# Designing a minibinder for a GNAT family acetyltransferase

The target is a GNAT family acetyltransferase from Gammaproteobacteria: MSIEIIKEAAWPEILKLQSEVYQLVDPESLEVLKDKWSRTPKCCFIYRDCEELKGYLLAHSWNKEQPPKLFNALPKNTEGDILFLHDLAIASSSFCQGIGSKLMKHLVGIATGLGFKEIRLVSVQNSEMFWQRQGFKPLPEKVCKSYGADAQLMWRKL

The starting design is an 84-residue minibinder: MPRYSFEVVGRNVVWMLVRADSTDAEAKEYVREVGAELAADPKYRGRRFTVFVFESDGDVSSTRDWSKYPLRSYMRLDADGEVQ

Computed backbone of the complex, before any changes:
């Protein structure tokens, strides 16, 4: 098994997994995802086991209190002390193998070494318990309706 | 034998295999043909797709281990099956 940075060749498998995980929502376009990936590529990973992609994580630098708008390319300048965790997706066949926690531990180590001060994310689909176990706490700011009705901005210190 | 093959591997994702000696114009025409086929199929009609194009030095028709084929390009199909 390995955790690897994302390279161009991984995108077919990343989109395949995205389509399996997010069956009830319209996906962001590949162009939008690659824009986000290109901002902080050192913080974007895949988890591979037996040559099979079992998970991916996308994060990028950020500098605003409001989360980025979904379905749009990021603003020109996103440099800042916040690492925004855009997406963490795990193959359903691989649940209970701790892949999400392994990807998060790897991200925390890399992000700390790069000088980020905090990670933020928008919790959706009732995922708050998982994120609380990863050390995240809710923030009171309202999030854009494009994230859905159950969306909750969360953060953790690095 | 066939000049390409493809598989719908996700809700909005197609993987296509072409011969490595295919030109960019030929690969685009193959994507256009796939778009027409998917737009005509009630199971897929109205969906947008990302088509990832892989290439092979050999046969493109056999059962495949996609991990051995290099990724060449990708193209998008809109809801009407047209290449963007």
């Amino acid at each position: 098994m390995s955790i690897e940075i994302i390279k161009e060749a991984a995108w077919p498998e990343i989109l395949k997994l995205q389509s399996e995980v997010y069956q009830l929502v319209d996906p962001e376009s590949l162009e939008v995802l690659k824009d986000k990936w290109s901002r902080t590529p050192k913080c974007c990973f895949i988890y591979r086991d037996c040559e099979e992609l079992k998970g991916y994580l996308l994060a990028h630098s950020w500098n605003k209190e409001q989360p980025p708008k979904l379905f749009n390319a990021l603003p020109k300048n996103t440099e800042g002390d916040i690492l925004f965790l855009h997406d963490l997706a795990i193959a359903s066949s691989s649940f209970c193998q701790g892949i999400g926690s392994k990807l998060m531990k790897h991200l925390v180590g890399i992000a700390t070494g790069l000088g980020f001060k905090e990670i933020r994310l928008v919790s959706v689909q009732n995922s708050e318990m998982f994120w609380q176990r990863q050390g995240f706490k809710p923030l009171p700011e309202k999030v854009c309706k494009s994230y859905g009705a159950d969306a909750q901005l969360m953060w953790r210190k690095l | 034998m066939p000049r390409y093959s493809f598989e719908v591997v996700g809700r909005n994702v197609v993987w296509m295999l072409v011969r490595a000696d295919s030109t960019d114009a030929e690969a685009k025409e193959y994507v256009r043909e796939v778009g027409a086929e998917l737009a005509a199929d009630p199971k897929y009609r109205g969906r947008r797709f990302t088509v990832f194009v892989f290439e092979s030095d050999g046969d493109v028709s056999s059962t495949r281990d996609w991990s051995k084929y290099p990724l060449r390009s990708y193209m998008r199909l809109d809801a009407d099956g047209e290449v963007q």

The target site is mostly helical. W11, P12, L15 and L30 form a nonpolar patch, accompanied by charged E8, E13, K16, E31 and K34, while S19 and E20 lead into a loop containing Y22, Q23 and P27.

The binder presents four strands. Its V13 and T50 touch target L15, its V9 meets K16, and its W15, F52, F54 and L71 gather around P12. Binder Y74 and R76 reach target L30 and E31, respectively, and binder R11 hydrogen-bonds to the Q23 backbone.

All structures and binding outcomes here are predictions, with no experimental measurements behind them.

## W15R, L71I and R76N

Following these substitutions, the target is predicted to be bound far less well than by the starting design. Binder W15 originally covers target P12, E13 and K16, L71 touches P12, and R76 forms a salt bridge with E31. The variant has no reliable placement. Losing both aromatic packing and a charge pair may be responsible, though their effects cannot be separated.

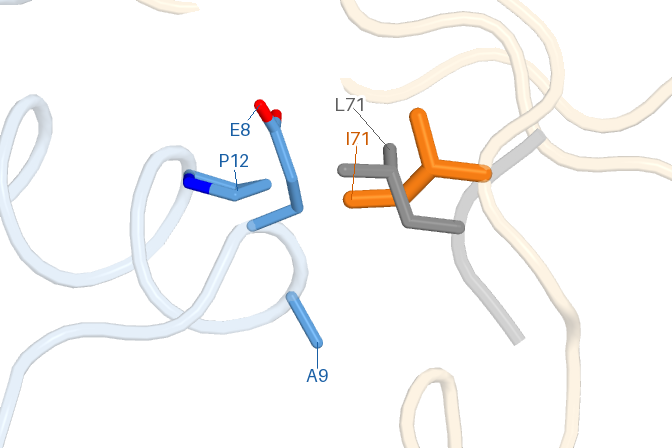
L71I near target E8, A9 and P12, with the old side chain gray, the new one orange and target residues blue. The close-ups each come from a single predicted structure, whose polar contacts are dashed; a bond that most other predictions lack is treated as absent in the text.

## F52Y, F54K and R76K

The binder with these changes is a much weaker predicted hit than the start. Its F52 had nestled among target W11, P12, L15 and L30, with F54 also on P12. Bringing a hydroxyl and a charge to this nonpolar patch is plausibly costly, but no dependable complex emerges to confirm it.

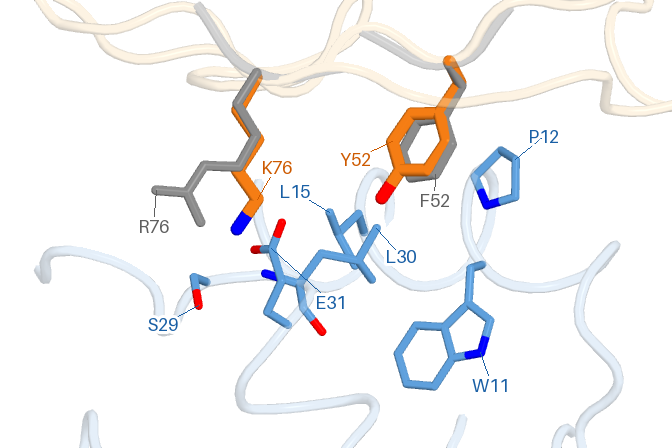
F52Y and R76K, overlaid on the earlier pose, with target W11, P12, L15, L30 and E31.

## V9D

I'd call V9D a heavy loser for predicted binding. The valine rests against target K16, whereas the aspartate variant cannot be docked convincingly. Although aspartate could pair with lysine's charged tip, this position probably needs nonpolar contact with its hydrocarbon stem.

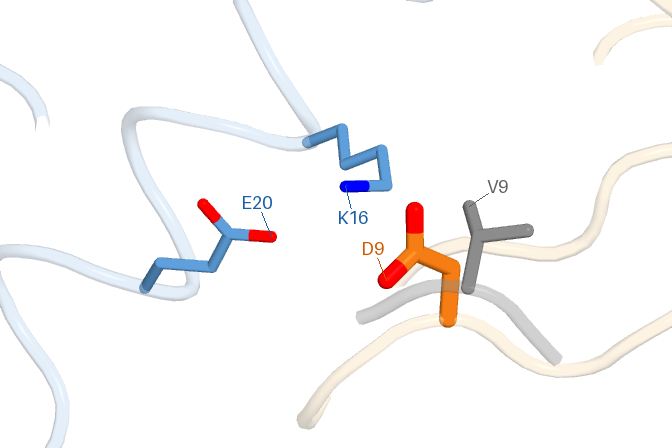
V9D, overlaid on the earlier pose, beside target K16 and E20.

## Y74D

Y74D appears to improve modelled binding. Aspartate keeps the tyrosine's contact with target L30 and adds a salt bridge to K34, which presumably outweighs the repulsion from nearby target E8. This variant becomes the best design so far.

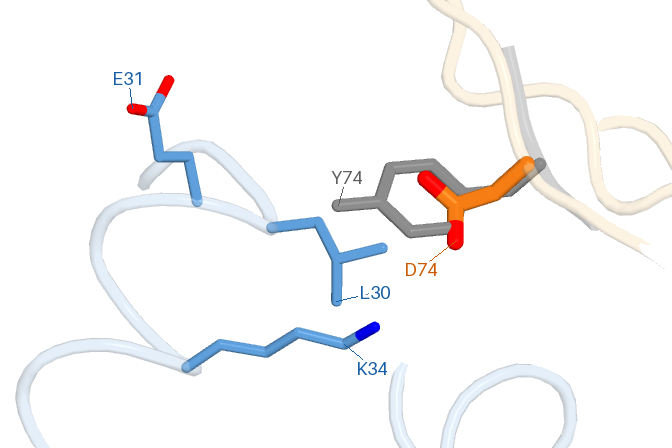
Y74D with target L30, E31 and K34.

## G10Y, R11T, F52L and L71I

After these substitutions, binding is expected to be far worse than with the Y74D design. There, binder G10 grazes target S19, and R11 now only brushes S19, Q23, V25 and D26. F52 and L71 pack more substantially, both touching target P12. Losing the F52 ring is one possible cause, but with four changes and no trustworthy pose, the blame stays unassigned.

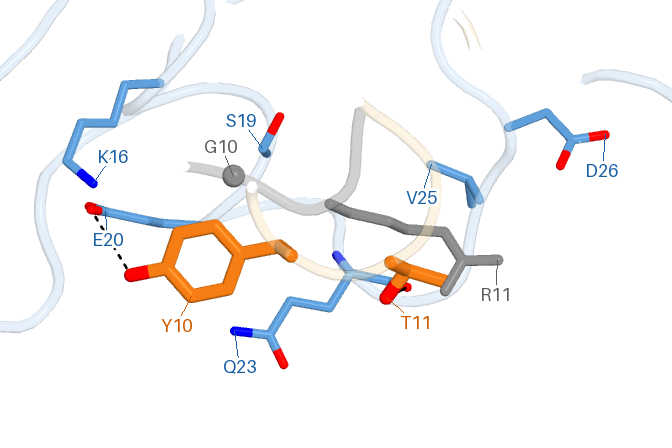
G10Y and R11T near target S19, Q23, V25 and D26.

## S67K

The binder with S67K is a comparable predicted hit to the best design so far. The loop serine has no lasting target contact. Lysine hydrogen-bonds to the backbone of target E51 but approaches the like charge of target R48. Elsewhere, binder R11 gains a backbone hydrogen bond to S19, and W66 meets target E13. Gains and repulsion may cancel, and the substitution is not kept.

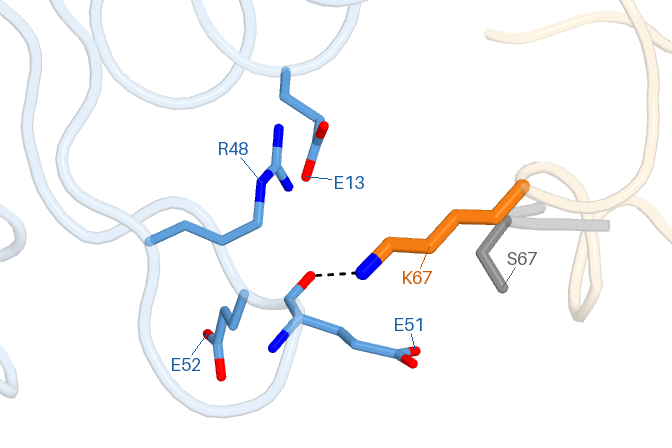
S67K with target E13, R48, E51 and E52.

## R11K, F52Y, F54Y and D74N

This set is a large loser in the binding prediction. R11 had only glancing contacts, but F52 and F54 sat on the target's nonpolar patch, and D74 paired with target K34. Two added hydroxyls and a lost charge could all contribute, although the variant's position on the target is unresolved.

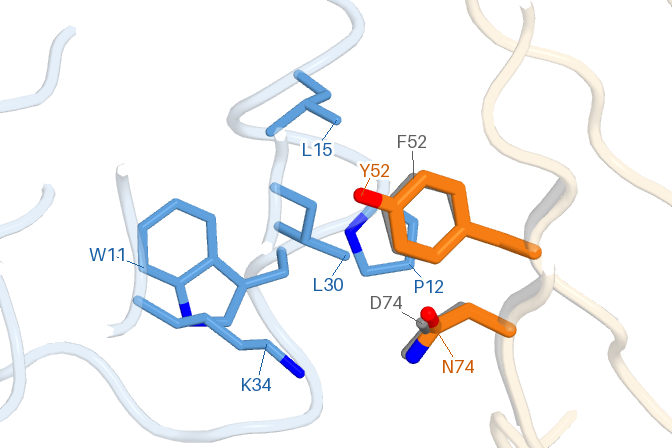
F52Y and D74N, overlaid on the earlier pose, with target W11, P12, L15, L30 and K34.

## G10A, W15F and D74W

Together these appear to impair computed binding severely. Binder F15 retains target P12 but loses the tryptophan's contacts with E13 and K16. W74 keeps target L30 and adds E31, giving up the K34 salt bridge. Other gains do not rescue the variant: binder A10 reaches K16, R11 and N12 make backbone hydrogen bonds to S19, and W66 touches E13. New contacts alone do not guarantee a better design.

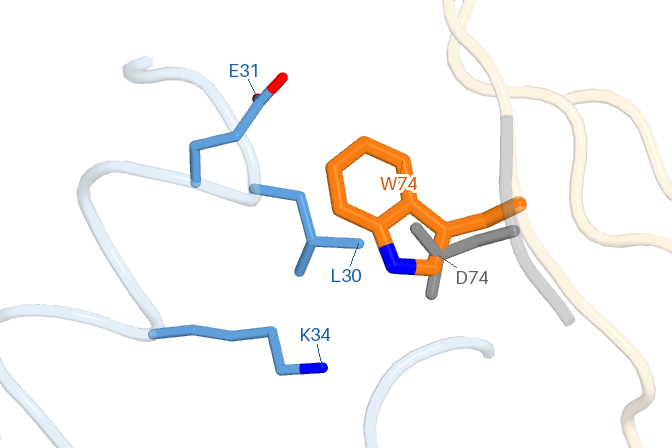
D74W beside target L30, E31 and K34.

## R11P, N12R, L71Y and D74W

Following these substitutions, the target is predicted to be bound better than by the Y74D design. Binder P11 lies against target S19, E20 and Q23, where arginine made only light contact. R12 keeps the asparagine's contact with target P27, adds S19 and hydrogen-bonds to the Y22 backbone. Y71 extends from target P12 to E8, W74 covers L30 and E31 at the cost of the K34 salt bridge, and binder V13 gains K16.

Broader packing and a loop stiffened by proline may explain the gain, though no single change can take the credit. All four are carried forward in the best design so far.

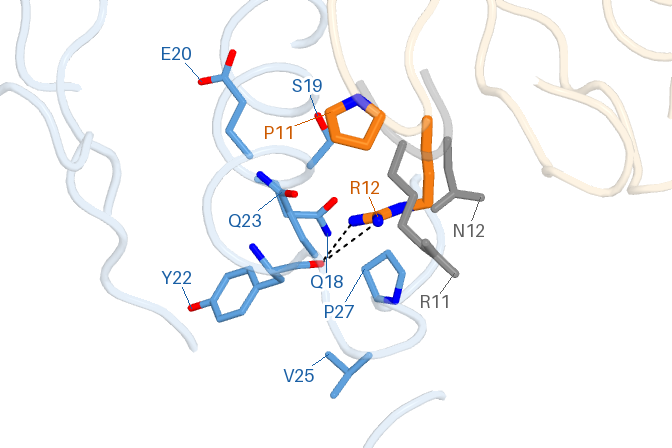
N12R and R11P with target S19, E20, Y22, Q23 and P27.

## W15F

With W15F alone, the binder is a weaker predicted hit than the best design so far. Tryptophan spans target P12, E13 and K16, while phenylalanine touches only P12. The smaller ring seems to surrender packing without offering a polar group in return.

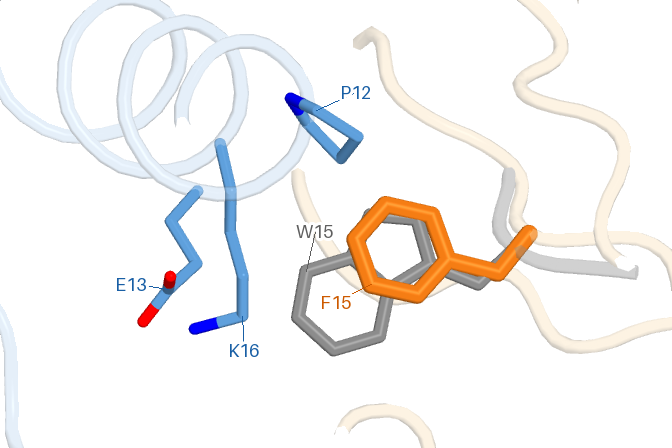
W15F against target P12, E13 and K16.

## Y71M

I'd count Y71M a loser for modelled binding. Both side chains touch target E8 and P12, so the contacts do not explain the decline. A rigid, flat ring may simply fit this surface better than flexible methionine.

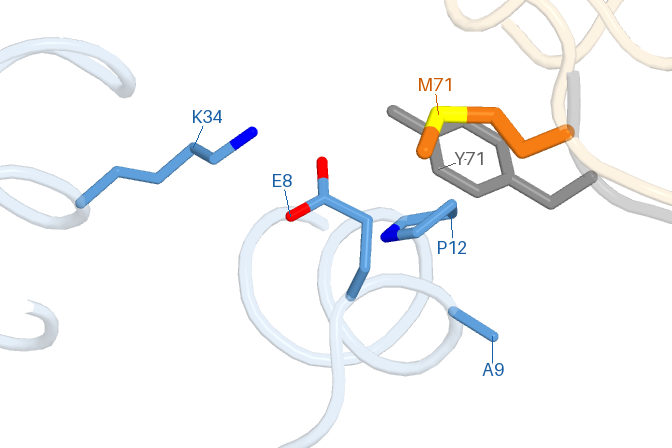
Y71M near target E8, A9, P12 and K34.

## V13E, F52Y and R76K

These changes appear to weaken predicted binding greatly. Binder V13 had packed against target L15 and K16, F52 against the nonpolar patch, and R76 had paired with E31. No credible bound arrangement remains. Since lysine preserves the positive charge, the two new polar groups near target L15 are the likelier culprits.

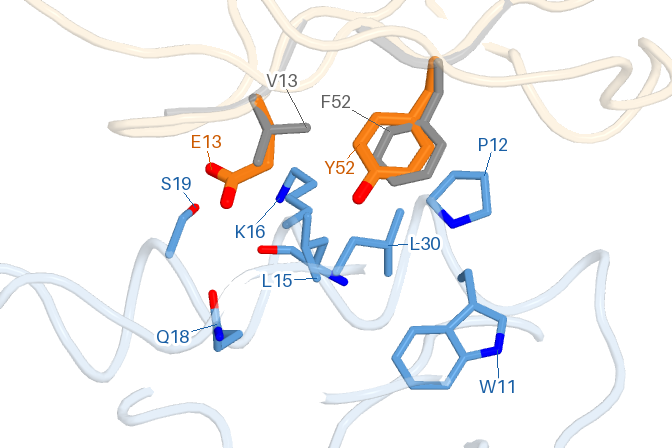
F52Y and V13E, overlaid on the earlier pose, with target W11, P12, L15, K16 and L30.

## V13Y

After V13Y, the target is expected to be held far less well than by the best design so far. Valine fits against target L15 and K16, whereas the tyrosine variant finds no reliable pose. The space probably suits a compact side chain, and valine's branched shape also favors a strand.

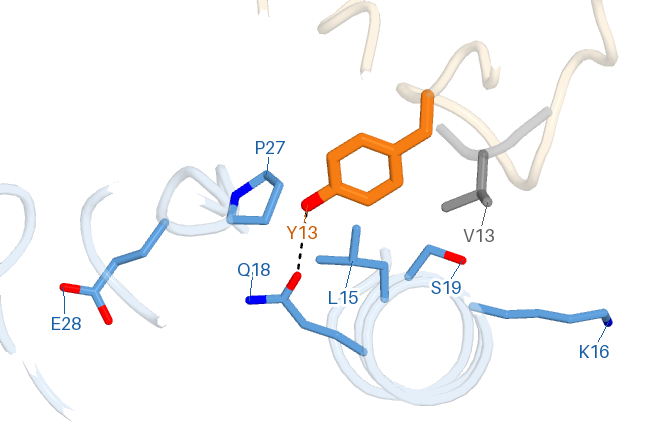
V13Y among target L15, K16, Q18, S19 and P27.

## P11E, F52Y and Y71F

This binder is a much weaker computed hit than the best design so far. It loses the proline that met target S19, E20 and Q23, and the hydroxyl of the ring over E8 and P12, while gaining a hydroxyl at the nonpolar patch. Its placement is uncertain. Every variant containing F52Y fares badly, which is suggestive, but that substitution never appears alone.

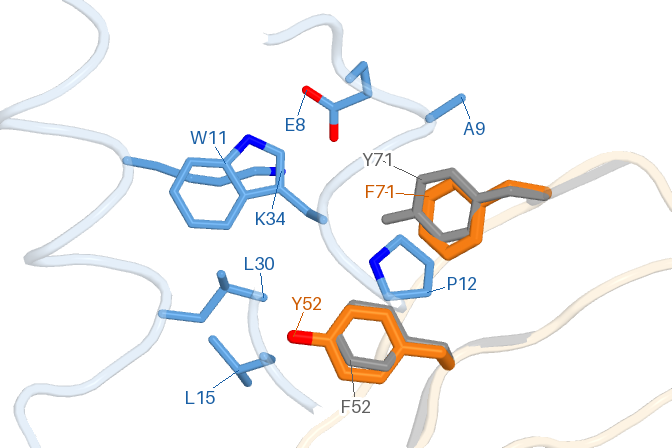
F52Y and Y71F, overlaid on the earlier pose, with target E8, W11, P12, L15 and L30.

## V9T, W15Y and Y71R

I'd call this trio a major loser for predicted binding. Beforehand, binder V9 touches target K16, W15 spans P12, E13 and K16, and Y71 covers E8 and P12. Afterward, no contacts can be assigned with confidence. Making three packing positions more polar at once may be too costly.

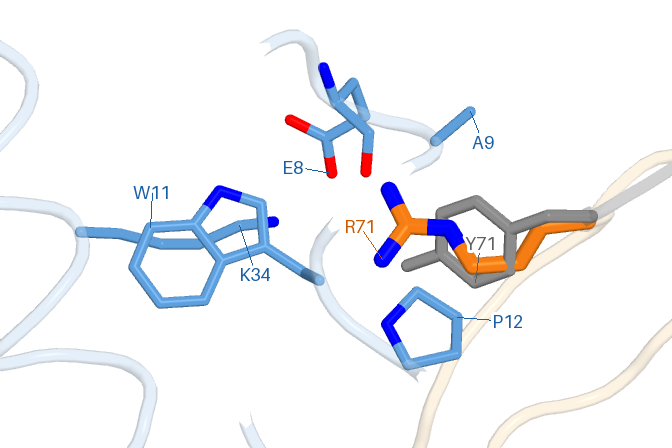
Y71R, overlaid on the earlier pose, near target E8, P12 and K34.

## F52W, F54L and R76Q

These substitutions appear to damage modelled binding badly. They enlarge the ring seated among target W11, P12, L15 and L30, remove a second ring from P12, and give up the E31 salt bridge. Crowding at binder position 52 is a reasonable guess, but there is no settled pose to inspect.

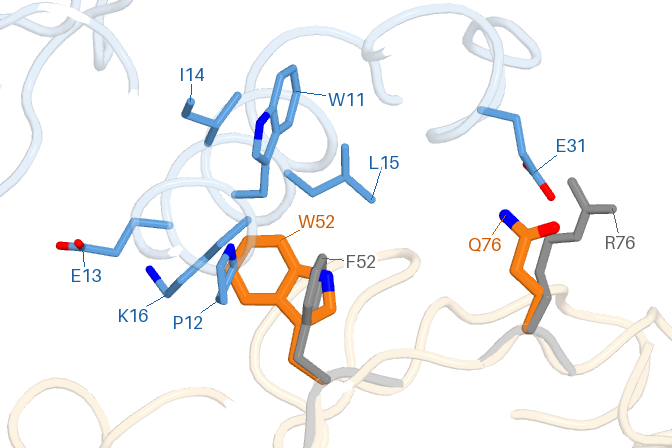
F52W and R76Q, overlaid on the earlier pose, with target W11, P12, L15 and E31.

## S61T

Following S61T, the target is predicted to be bound about as well as before. Neither serine nor threonine makes a persistent target contact from this loop, which probably explains the indifference. The best design so far keeps serine.

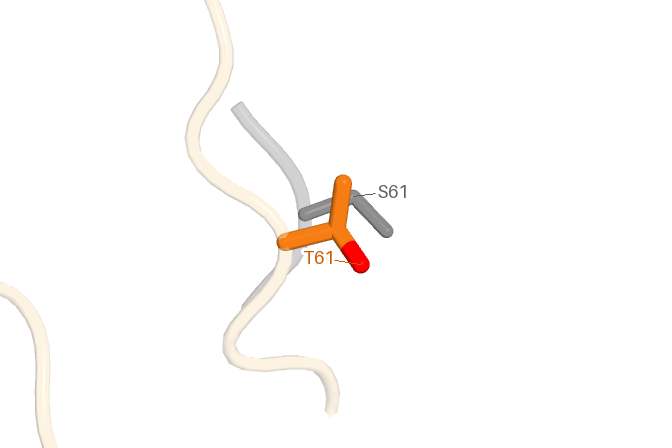
S61T, with no target residue close enough to draw.

## W15Y, R48N and R76D

The binder with these substitutions is a stronger predicted hit than the best design so far, and all three are kept. Y15 loses packing against target E13 and K16, as phenylalanine did, but it both touches P12 and hydrogen-bonds to its backbone. That bond may compensate for the smaller ring, although W15Y is never isolated and also occurs in the unsuccessful variant with V9T and Y71R.

Binder position 48 has no sustained target contact before or after. R76D removes the salt bridge to target E31 without replacing it, so that pair seems dispensable here.

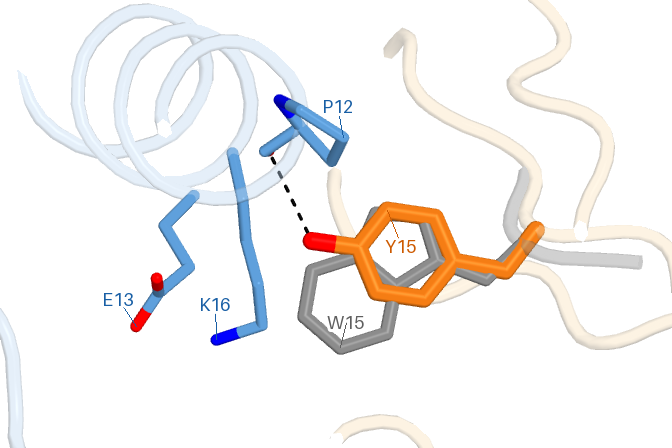
W15Y with target P12, E13 and K16.

## The final design and what the target favors

This last variant is the best overall, with a confidently modelled interface and far better predicted binding than the start. It carries R11P, N12R, W15Y, R48N, L71Y, Y74W (by way of aspartate) and R76D.

Its sequence is: MPRYSFEVVGPRVVYMLVRADSTDAEAKEYVREVGAELAADPKYRGRNFTVFVFESDGDVSSTRDWSKYPYRSWMDLDADGEVQ

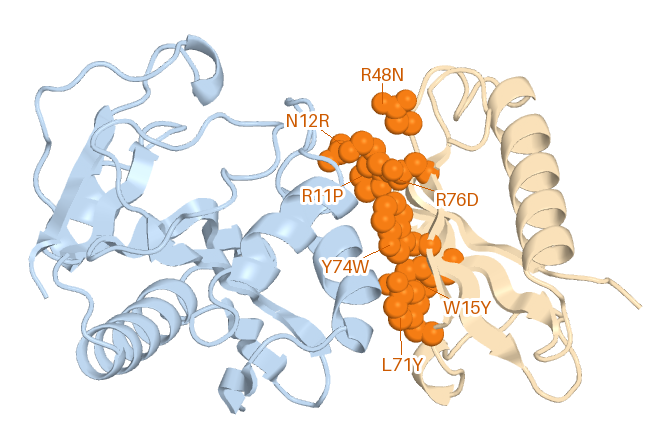
The final complex, with the target pale blue, the binder pale orange and side chains that differ from the start as orange spheres.

The predictions favor a closely fitted, largely nonpolar center. Binder F52 sits among target W11, P12, L15 and L30, supported by F54 on P12 and T50 on L15. Compact valines suit binder position 9, against K16, and position 13, against L15 and K16.

Around that center, they favor aromatic side chains: a ring able to donate a hydrogen bond at binder position 15, tyrosine at 71 over target E8 and P12, and tryptophan at 74 over L30 and E31. Aspartate at 74, pairing with target K34, also improves on the original tyrosine. In the binder loop, P11 and R12 extend the interface toward target S19, Y22 and Q23, though their support, like that for W74, comes from a combined change.

The predictions argue against aspartate at binder position 9, tyrosine at 13, phenylalanine at 15 and methionine at 71. F52 and F54 are best left alone, since every combination that alters either is predicted to bind far worse.